# Mutating a nanobody against a bacterial glutaredoxin domain

The target was a bacterial glutaredoxin domain-containing protein, and the sequence used may be just one domain of it. The nanobody's site spanned a helical face and the loops beside it, offering exposed hydrophobic side chains, accessible backbone and a few charged residues. Every structure and outcome here was computed, and none was measured.

Target sequence: MTVKVFALSTCPYCRMTRKYLDENAVAYDVVEVDLLEGQARTDAIDEVKRLSGGSSFPVVIIGDEVIVGFNKKRIKELLGL

Starting nanobody: EVQLLESGGGEVQPGGSLRLSCAASGFTVSRYLMSWYRQAPGKQREWVSTILPDGDTDYAESVKGRFTISRDNAKNTLYLQMSSLRAEDTAVYYCATDDENATGMDLTGEFKYWGQGTLVTVKP

A model of the two together, with the target as the first chain:
Amino acid sequence: MTVKVFALSTCPYCRMTRKYLDENAVAYDVVEVDLLEGQARTDAIDEVKRLSGGSSFPVVIIGDEVIVGFNKKRIKELLGL
Amino acid sequence: EVQLLESGGGEVQPGGSLRLSCAASGFTVSRYLMSWYRQAPGKQREWVSTILPDGDTDYAESVKGRFTISRDNAKNTLYLQMSSLRAEDTAVYYCATDDENATGMDLTGEFKYWGQGTLVTVKP
């Protein structure tokens, strides 16, 4: 099962989300959108809007499911933690 | 009306300790994600620490092991216990929070509510 996180490097909600994943030894890809530049940043913002319907961070993708915001309970449910 | 008021700042020697307080009104501290930030003169404001409603905490790498965030629910007050202080810890410290049930933020990276700050000076 694939896990991907769209995050901001300075966002506490994003840090707490990644901390929870790290503590549970969950492998994930992360895109720190605020550290991207140029077309890569634009593409990442557009992808976040497409997946989540908005521009709020974090956005966590687990398989086909999209979680908008910091939500440990939902992550736990989807990953069987 | 949400209000946050920091106190406890002052001058301290290197290696010293201080405890900052953030008195909250208009909401219940234990129901909110609460954070400390700091801003040194001429620098961008930086995140220091966060405590969640469930009590989970996290810290910036630069303060991990030296600072402890906590709260006293009876007094509706957030704390930052600072120890082993260094010159680079000199800054105005702010407490901050978001709307109830907020779980994220946009690219601006701004919390909605901020205190006025309390100055911590670590002497040479």

Numbering is sequential along each chain rather than by an antibody scheme. At the start, the binder's CDR1 touched target Tyr13, and CDR2 lay over target Pro12, Arg15, Met16 and Lys19. CDR3 made backbone hydrogen bonds with target Phe57 and Phe70. A script chose the mutations and applied them to the best design so far, which I'll call the baseline.

## L33N and M105I

In CDR1, Leu33 rested on target Tyr13. In CDR3, Met105 covered target Cys11, Pro12 and Tyr13 and made the backbone bond to Phe57. If I had to sum up the prediction for this pair in a word, it'd be worse.

Asn33 hydrogen-bonded to target Tyr13, while Ile105 kept the backbone bond but traded Pro12 for Leu8. Poorer hydrophobic coverage may have been the cost, though either mutation could have been responsible.

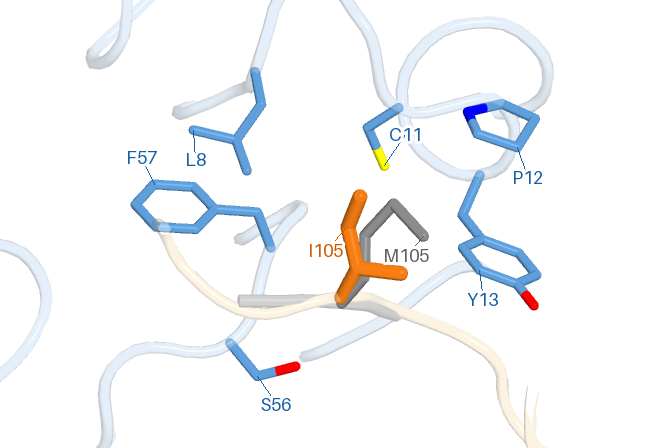
M105I is shown near target Leu8, Cys11, Pro12 and Tyr13, with the old side chain gray, the new one orange and target residues blue. Each close-up shows one of several predicted models, with close polar atoms joined by dashes; the discussion ignores those that don't recur across predictions.

## L52F and L107D

Leu52 in CDR2 touched target Met16 and Phe70, and Leu107 in CDR3 sat against target Leu8, Ile45 and Phe57. Compared with the baseline, this variant showed a large loss of predicted affinity.

Phe52 reached target Pro12 but left Phe70. Asp107 gained a backbone bond to target Ser55 and lost all the leucine's packing. A carboxylate is costly to bury beside a greasy patch, so I suspect it contributed.

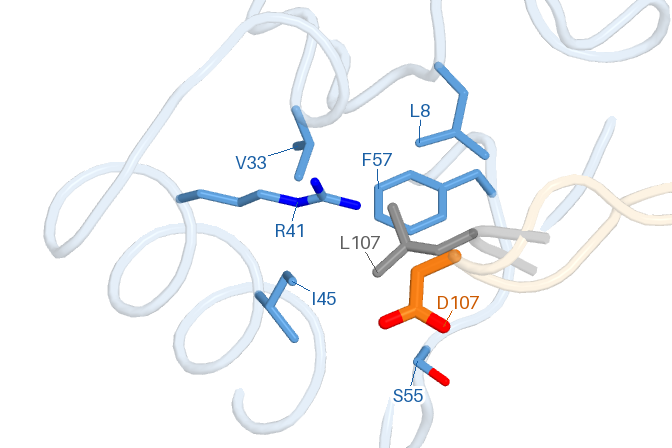
L107D is shown with target Leu8, Ile45, Ser55 and Phe57.

## A102S

Ala102 in CDR3 only grazed target Tyr13. Predicted affinity after A102S stood about level with the baseline, and the mutation was not kept. Serine made the same marginal contact, so its hydroxyl apparently added little.

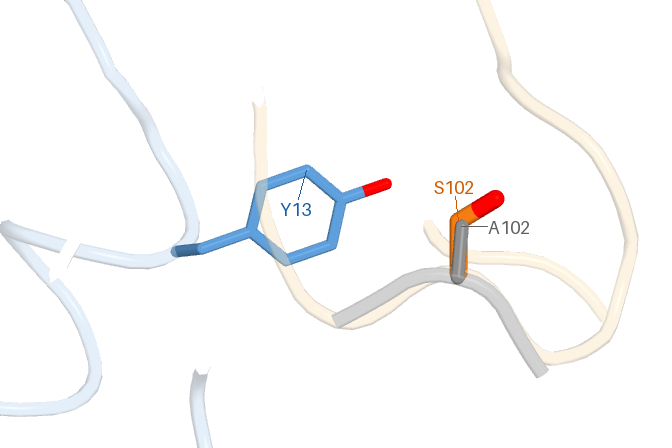
A102S is shown beside target Tyr13.

## A102L

The same alanine, at the edge of target Tyr13, became leucine. The call for A102L was that predicted binding went down.

Leu102 did settle against the tyrosine, but binder Phe111 lost its own contact with that ring, and binder Leu107 came off target Phe57. The extra bulk may have disturbed neighboring packing, outweighing contacts gained elsewhere.

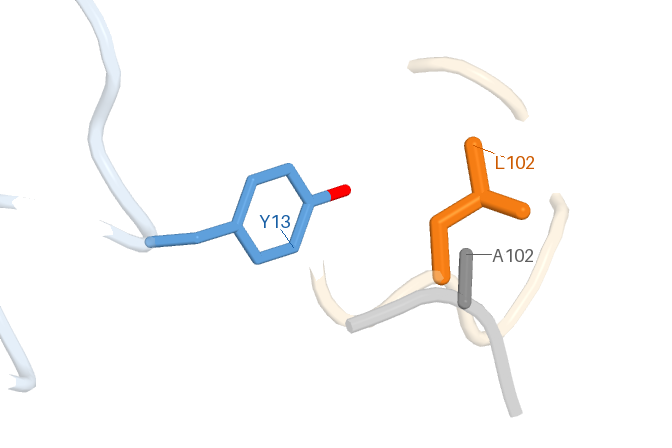
A102L is shown beside target Tyr13.

## D58Q and T103F

Asp58 in CDR2 formed a salt bridge with target Arg15 and touched Met16 and Lys19. Thr103 in CDR3 lay against target Gly69 and Phe70, bonding to the latter's backbone. In two words, the prediction was far worse.

The complex could not be modelled with confidence, so there were no reliable new contacts to explain the result.

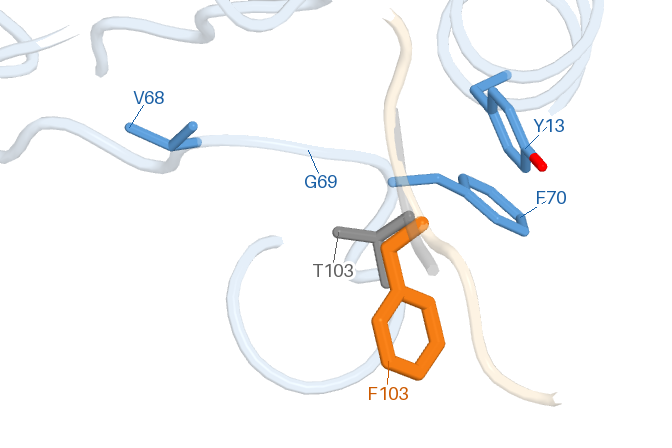
T103F is shown with target Tyr13, Val68, Gly69 and Phe70.

## A102S and G104T

Binder Ala102 skimmed target Tyr13, and nearby Gly104 only brushed target Tyr13, Ser56, Phe57 and Pro58. Relative to the baseline, the double mutant gained predicted affinity, and both mutations were carried forward.

Thr104 packed against target Ser56, Phe57 and Val68, while Ser102 stayed peripheral. Framework residues Tyr37 and Trp47 picked up target Thr10, although two CDR2 salt bridges disappeared. Since A102S alone had been neutral, the threonine probably drove the gain by filling space that glycine left empty.

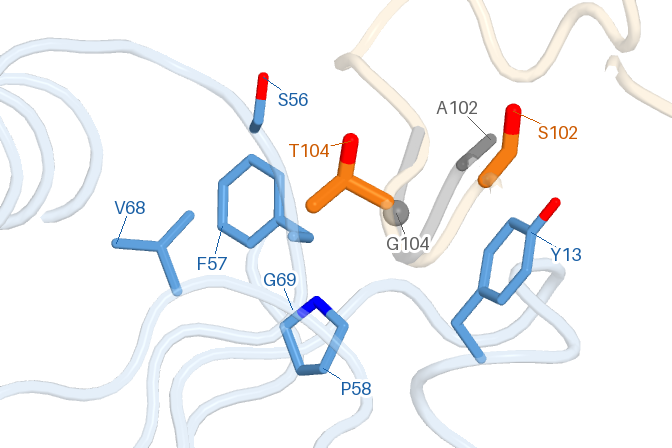
G104T and A102S are shown with target Tyr13, Ser56, Phe57 and Val68.

## L33W and N101G

Binder Leu33 now touched target Pro12 and Tyr13, whereas Asn101 in CDR3 had no consistent partner. Computed affinity after these mutations stood above the baseline, so this variant replaced it.

Trp33 kept both contacts and extended to target Met16 and Phe70. Gly101 remained out of contact. The broad indole plausibly covered more of the hydrophobic surface, though an effect of glycine on loop shape could not be excluded.

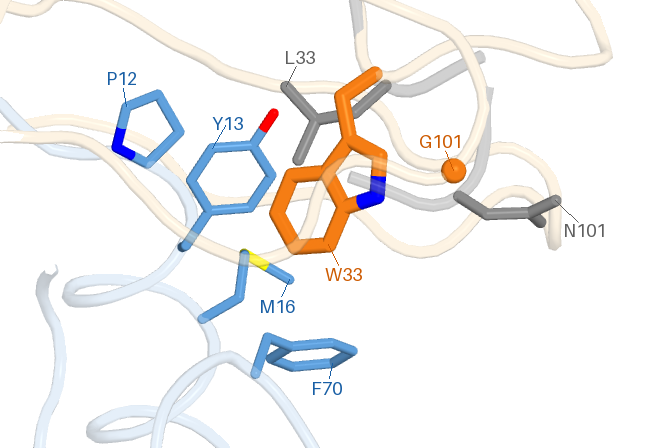
L33W and N101G are shown with target Pro12, Tyr13, Met16 and Phe70.

## D98R

Asp98 in CDR3 hydrogen-bonded to target Tyr13. The call for D98R was that modelled binding fell sharply.

Arginine leaned on the tyrosine without that bond. Binder Phe111 also lost Tyr13, and binder Asp54 lost its salt bridge to target Lys72. A short carboxylate can accept a hydrogen bond from a tyrosine hydroxyl, and a long cation was probably a poor substitute.

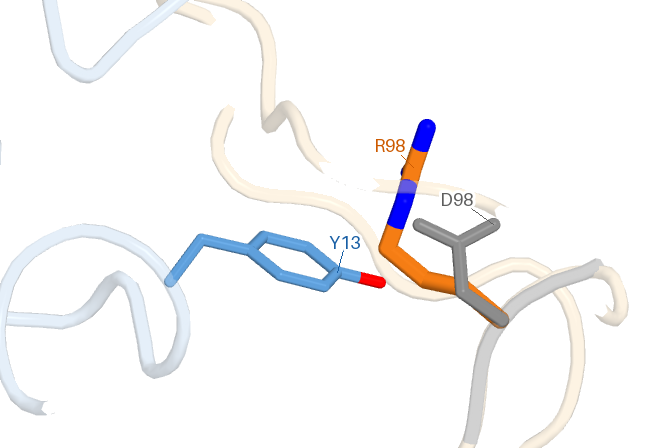
D98R is shown next to target Tyr13.

## T103W

Binder Thr103 sat on target Gly69 and Phe70, with a backbone bond to Phe70. I'd sum up the prediction for T103W as much worse.

Tryptophan preserved the backbone bond but exchanged target Gly69 for Tyr13, which lost its hydrogen bond to binder Asp98. My reading is that the large ring could not sit close to the glycine and intruded on the tyrosine.

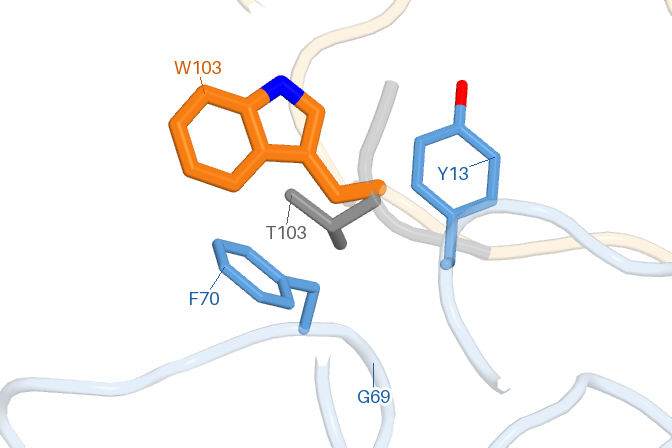
T103W is shown with target Tyr13, Gly69 and Phe70.

## W33L and L52I

Binder Trp33 spanned target Pro12, Tyr13, Met16 and Phe70, sharing the last two with binder Leu52. Against the baseline, this variant showed a loss of predicted affinity.

Leu33 held only target Tyr13, while Ile52 retained both of its predecessor's partners. That pointed toward reduced coverage at position 33, without clearing the isoleucine.

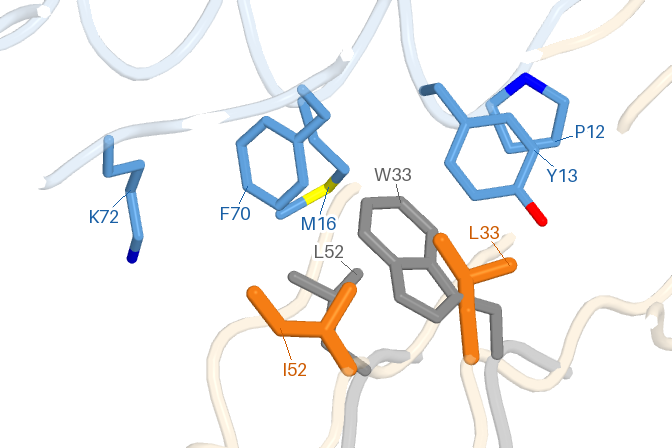
W33L and L52I are shown with target Pro12, Tyr13, Met16 and Phe70.

## W33L and S102A

Here the binder gave up the same broadly packed Trp33 along with Ser102, which scarcely met target Tyr13. Expected affinity stood below that of the baseline.

Leu33 touched target Pro12 and Tyr13 but fell short of Met16 and Phe70, and Ala102 stayed marginal. Alanine and serine had been interchangeable earlier, so this strengthened the case for the tryptophan's reach.

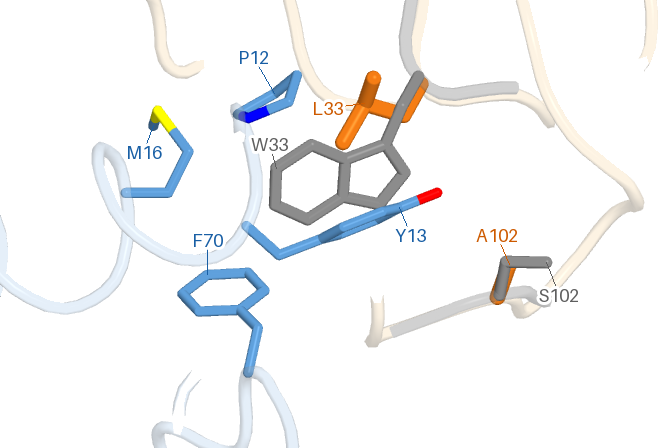
W33L and S102A are shown with target Pro12, Tyr13, Met16 and Phe70.

## S35G and L107I

Ser35 in CDR1 lightly touched target Pro12, and binder Leu107 rested on target Ile45 and Phe57. The call here was that predicted binding went far down.

Gly35 had no stable contact, while Ile107 kept both partners and added packing and a backbone bond with target Ser55. Elsewhere, binder Trp33 and Leu52 both lost target Phe70, and binder Thr50 lost Pro12. The interface may have shifted, but I couldn't assign that to either mutation.

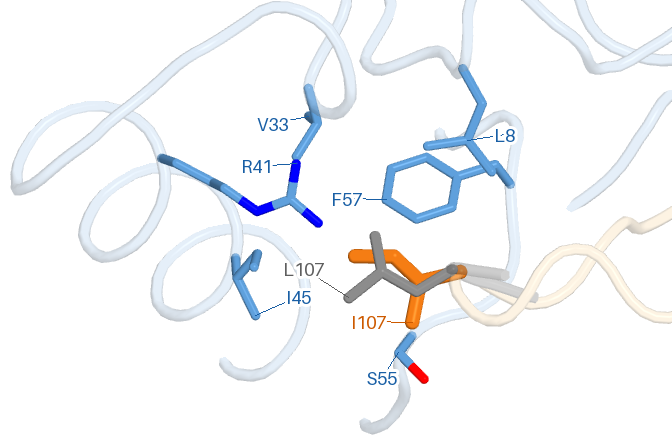
L107I is shown with target Ile45, Ser55 and Phe57.

## D98L

Binder Asp98, the hydrogen-bond partner of target Tyr13, became a nonpolar leucine. In a word, the prediction was worse.

Leu98 offered the ring only packing. Despite new CDR3 contacts, binder Met105 lost target Tyr13 and binder Leu52 lost target Phe70. As with arginine, touching the tyrosine apparently did not replace the aspartate's bond.

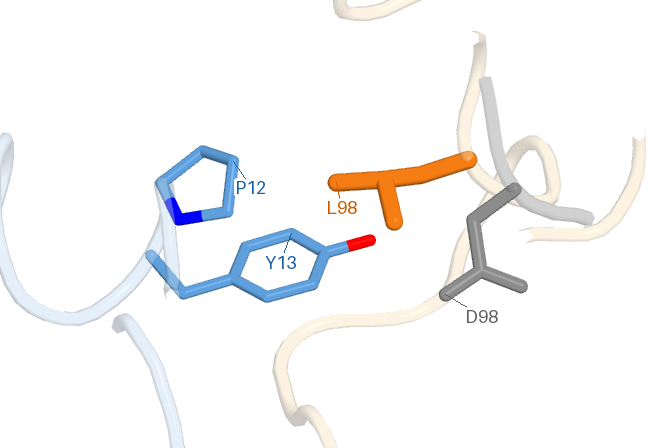
D98L is shown with target Pro12 and Tyr13.

## T103Q

Binder Thr103, nestled against target Gly69 and Phe70, became glutamine. Compared with the baseline, the variant showed a steep loss of computed affinity.

Like tryptophan, glutamine kept the backbone bond to target Phe70 but moved from Gly69 to Tyr13. Two such different side chains behaving alike suggested that threonine's compact shape mattered.

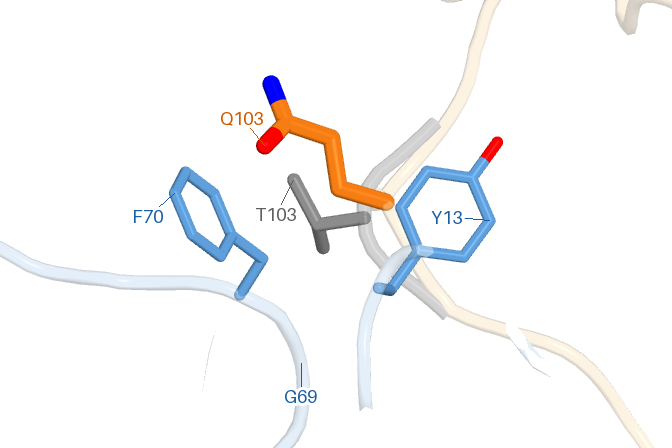
T103Q is shown with target Tyr13, Gly69 and Phe70.

## F111M

Phe111 in CDR3 lay against target Pro12 and Tyr13. Predicted affinity after F111M stood above the baseline, and the mutation was kept.

Met111 touched only target Pro12, but the rest of the loop adjusted. Binder Ser102 packed against target Tyr13, Met105 exchanged target Pro12 for Leu8, and Leu107 gained a backbone bond to target Ser55. The flexible methionine may have let CDR3 settle better, even though binder Asp54 lost its salt bridge to target Lys72.

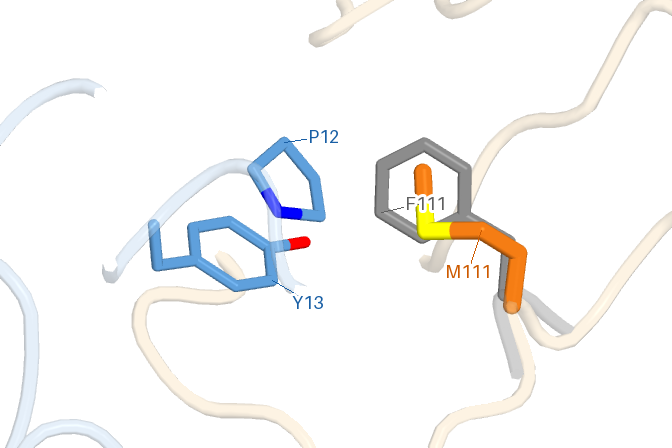
F111M is shown with target Pro12 and Tyr13.

## W33Y and L52H

Binder Trp33 and Leu52 both contacted target Met16 and Phe70, with the tryptophan also covering Pro12 and Tyr13. The call for this pair was that modelled binding went down.

Tyr33 retained target Tyr13 and Met16, and His52 retained only Met16. Neither reached Phe70, so these more polar rings probably covered the hydrophobic patch less well.

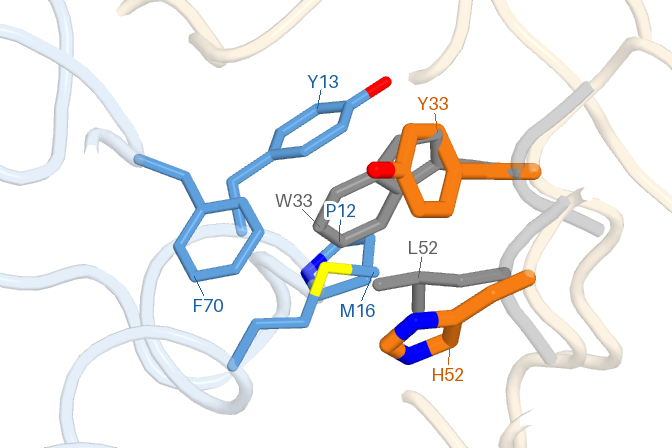
W33Y and L52H are shown with target Pro12, Tyr13, Met16 and Phe70.

## D98I and D106Y

In CDR3, Asp98 bonded to target Tyr13, while Asp106 just skirted target Leu8, Ser55 and Ser56. My short summary of the prediction would be far worse.

Ile98 replaced the bond with packing, and Tyr106 remained peripheral. Binder Met105 lost target Tyr13, and the backbone of binder Gly109 lost a hydrogen bond to target Thr10. This fitted the other replacements of Asp98, although D106Y may have added to the damage.

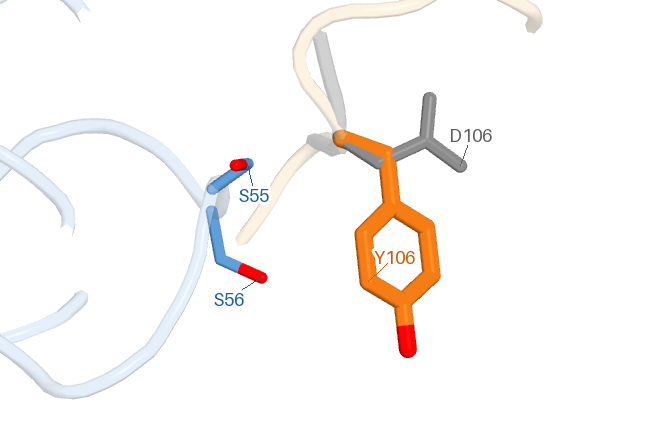
D106Y is shown with target Ser55 and Ser56.

## L107K and G109A

Binder Leu107 contacted target Ile45 and Phe57 and bonded to the Ser55 backbone, while binder Gly109 held target Thr10 through its own backbone. Against the baseline, this variant showed a large loss of predicted affinity.

No dependable binding arrangement emerged, so contacts could not explain the drop. A charge beside hydrophobic residues and a methyl group restricting the loop were both plausible causes.

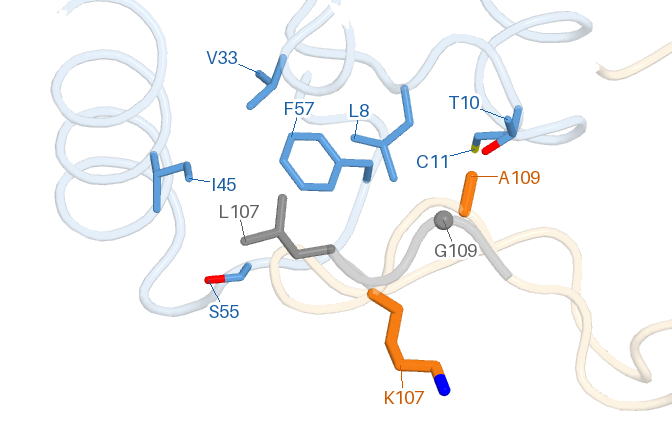
L107K and G109A are shown laid onto the earlier design's pose, near target Thr10, Ile45, Ser55 and Phe57.

## The resulting design

The overall best was the F111M variant, which also carried L33W, N101G, A102S and G104T. It was predicted to bind far better than the start, with a confidently modelled interface.

Final nanobody: EVQLLESGGGEVQPGGSLRLSCAASGFTVSRYWMSWYRQAPGKQREWVSTILPDGDTDYAESVKGRFTISRDNAKNTLYLQMSSLRAEDTAVYYCATDDEGSTTMDLTGEMKYWGQGTLVTVKP

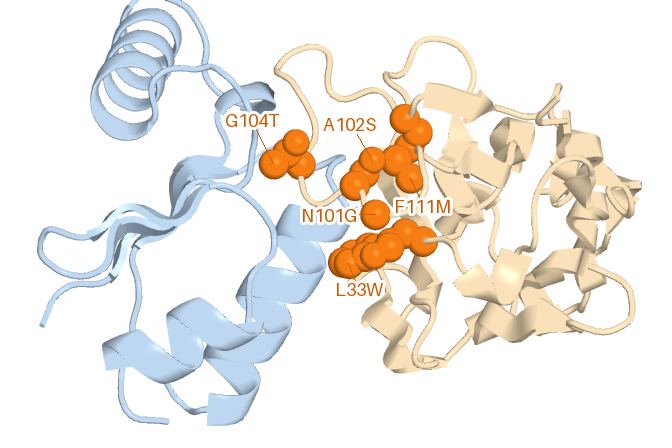
The whole final complex is shown with the target pale blue, the binder pale orange and side chains that differ from the start as orange spheres.

## What this target wants from a binder

The predictions favored broad hydrophobic coverage of target Pro12, Tyr13, Met16 and Phe70, best supplied by binder Trp33 alongside Leu52. Around target Tyr13, they preferred a short hydrogen-bond acceptor at binder position 98, a small residue at 102, and flexible methionine over phenylalanine at 111.

Along the target's loops, they favored CDR3 backbone bonds to Phe70, Phe57 and Ser55, supported by well-fitted side chains. On the binder, that meant compact threonine at 103, threonine over glycine at 104, and nonpolar Met105 and Leu107. The evidence for those last two was weaker, because they were only changed alongside other mutations.

The predictions argued against longer side chains at binder positions 102 and 103, shrinking Trp33, replacing Asp98 and probably placing a charge at 107. Several CDR2 salt bridges disappeared in improved variants, so I'd give them lower priority than hydrophobic fit and the hydrogen bond to target Tyr13.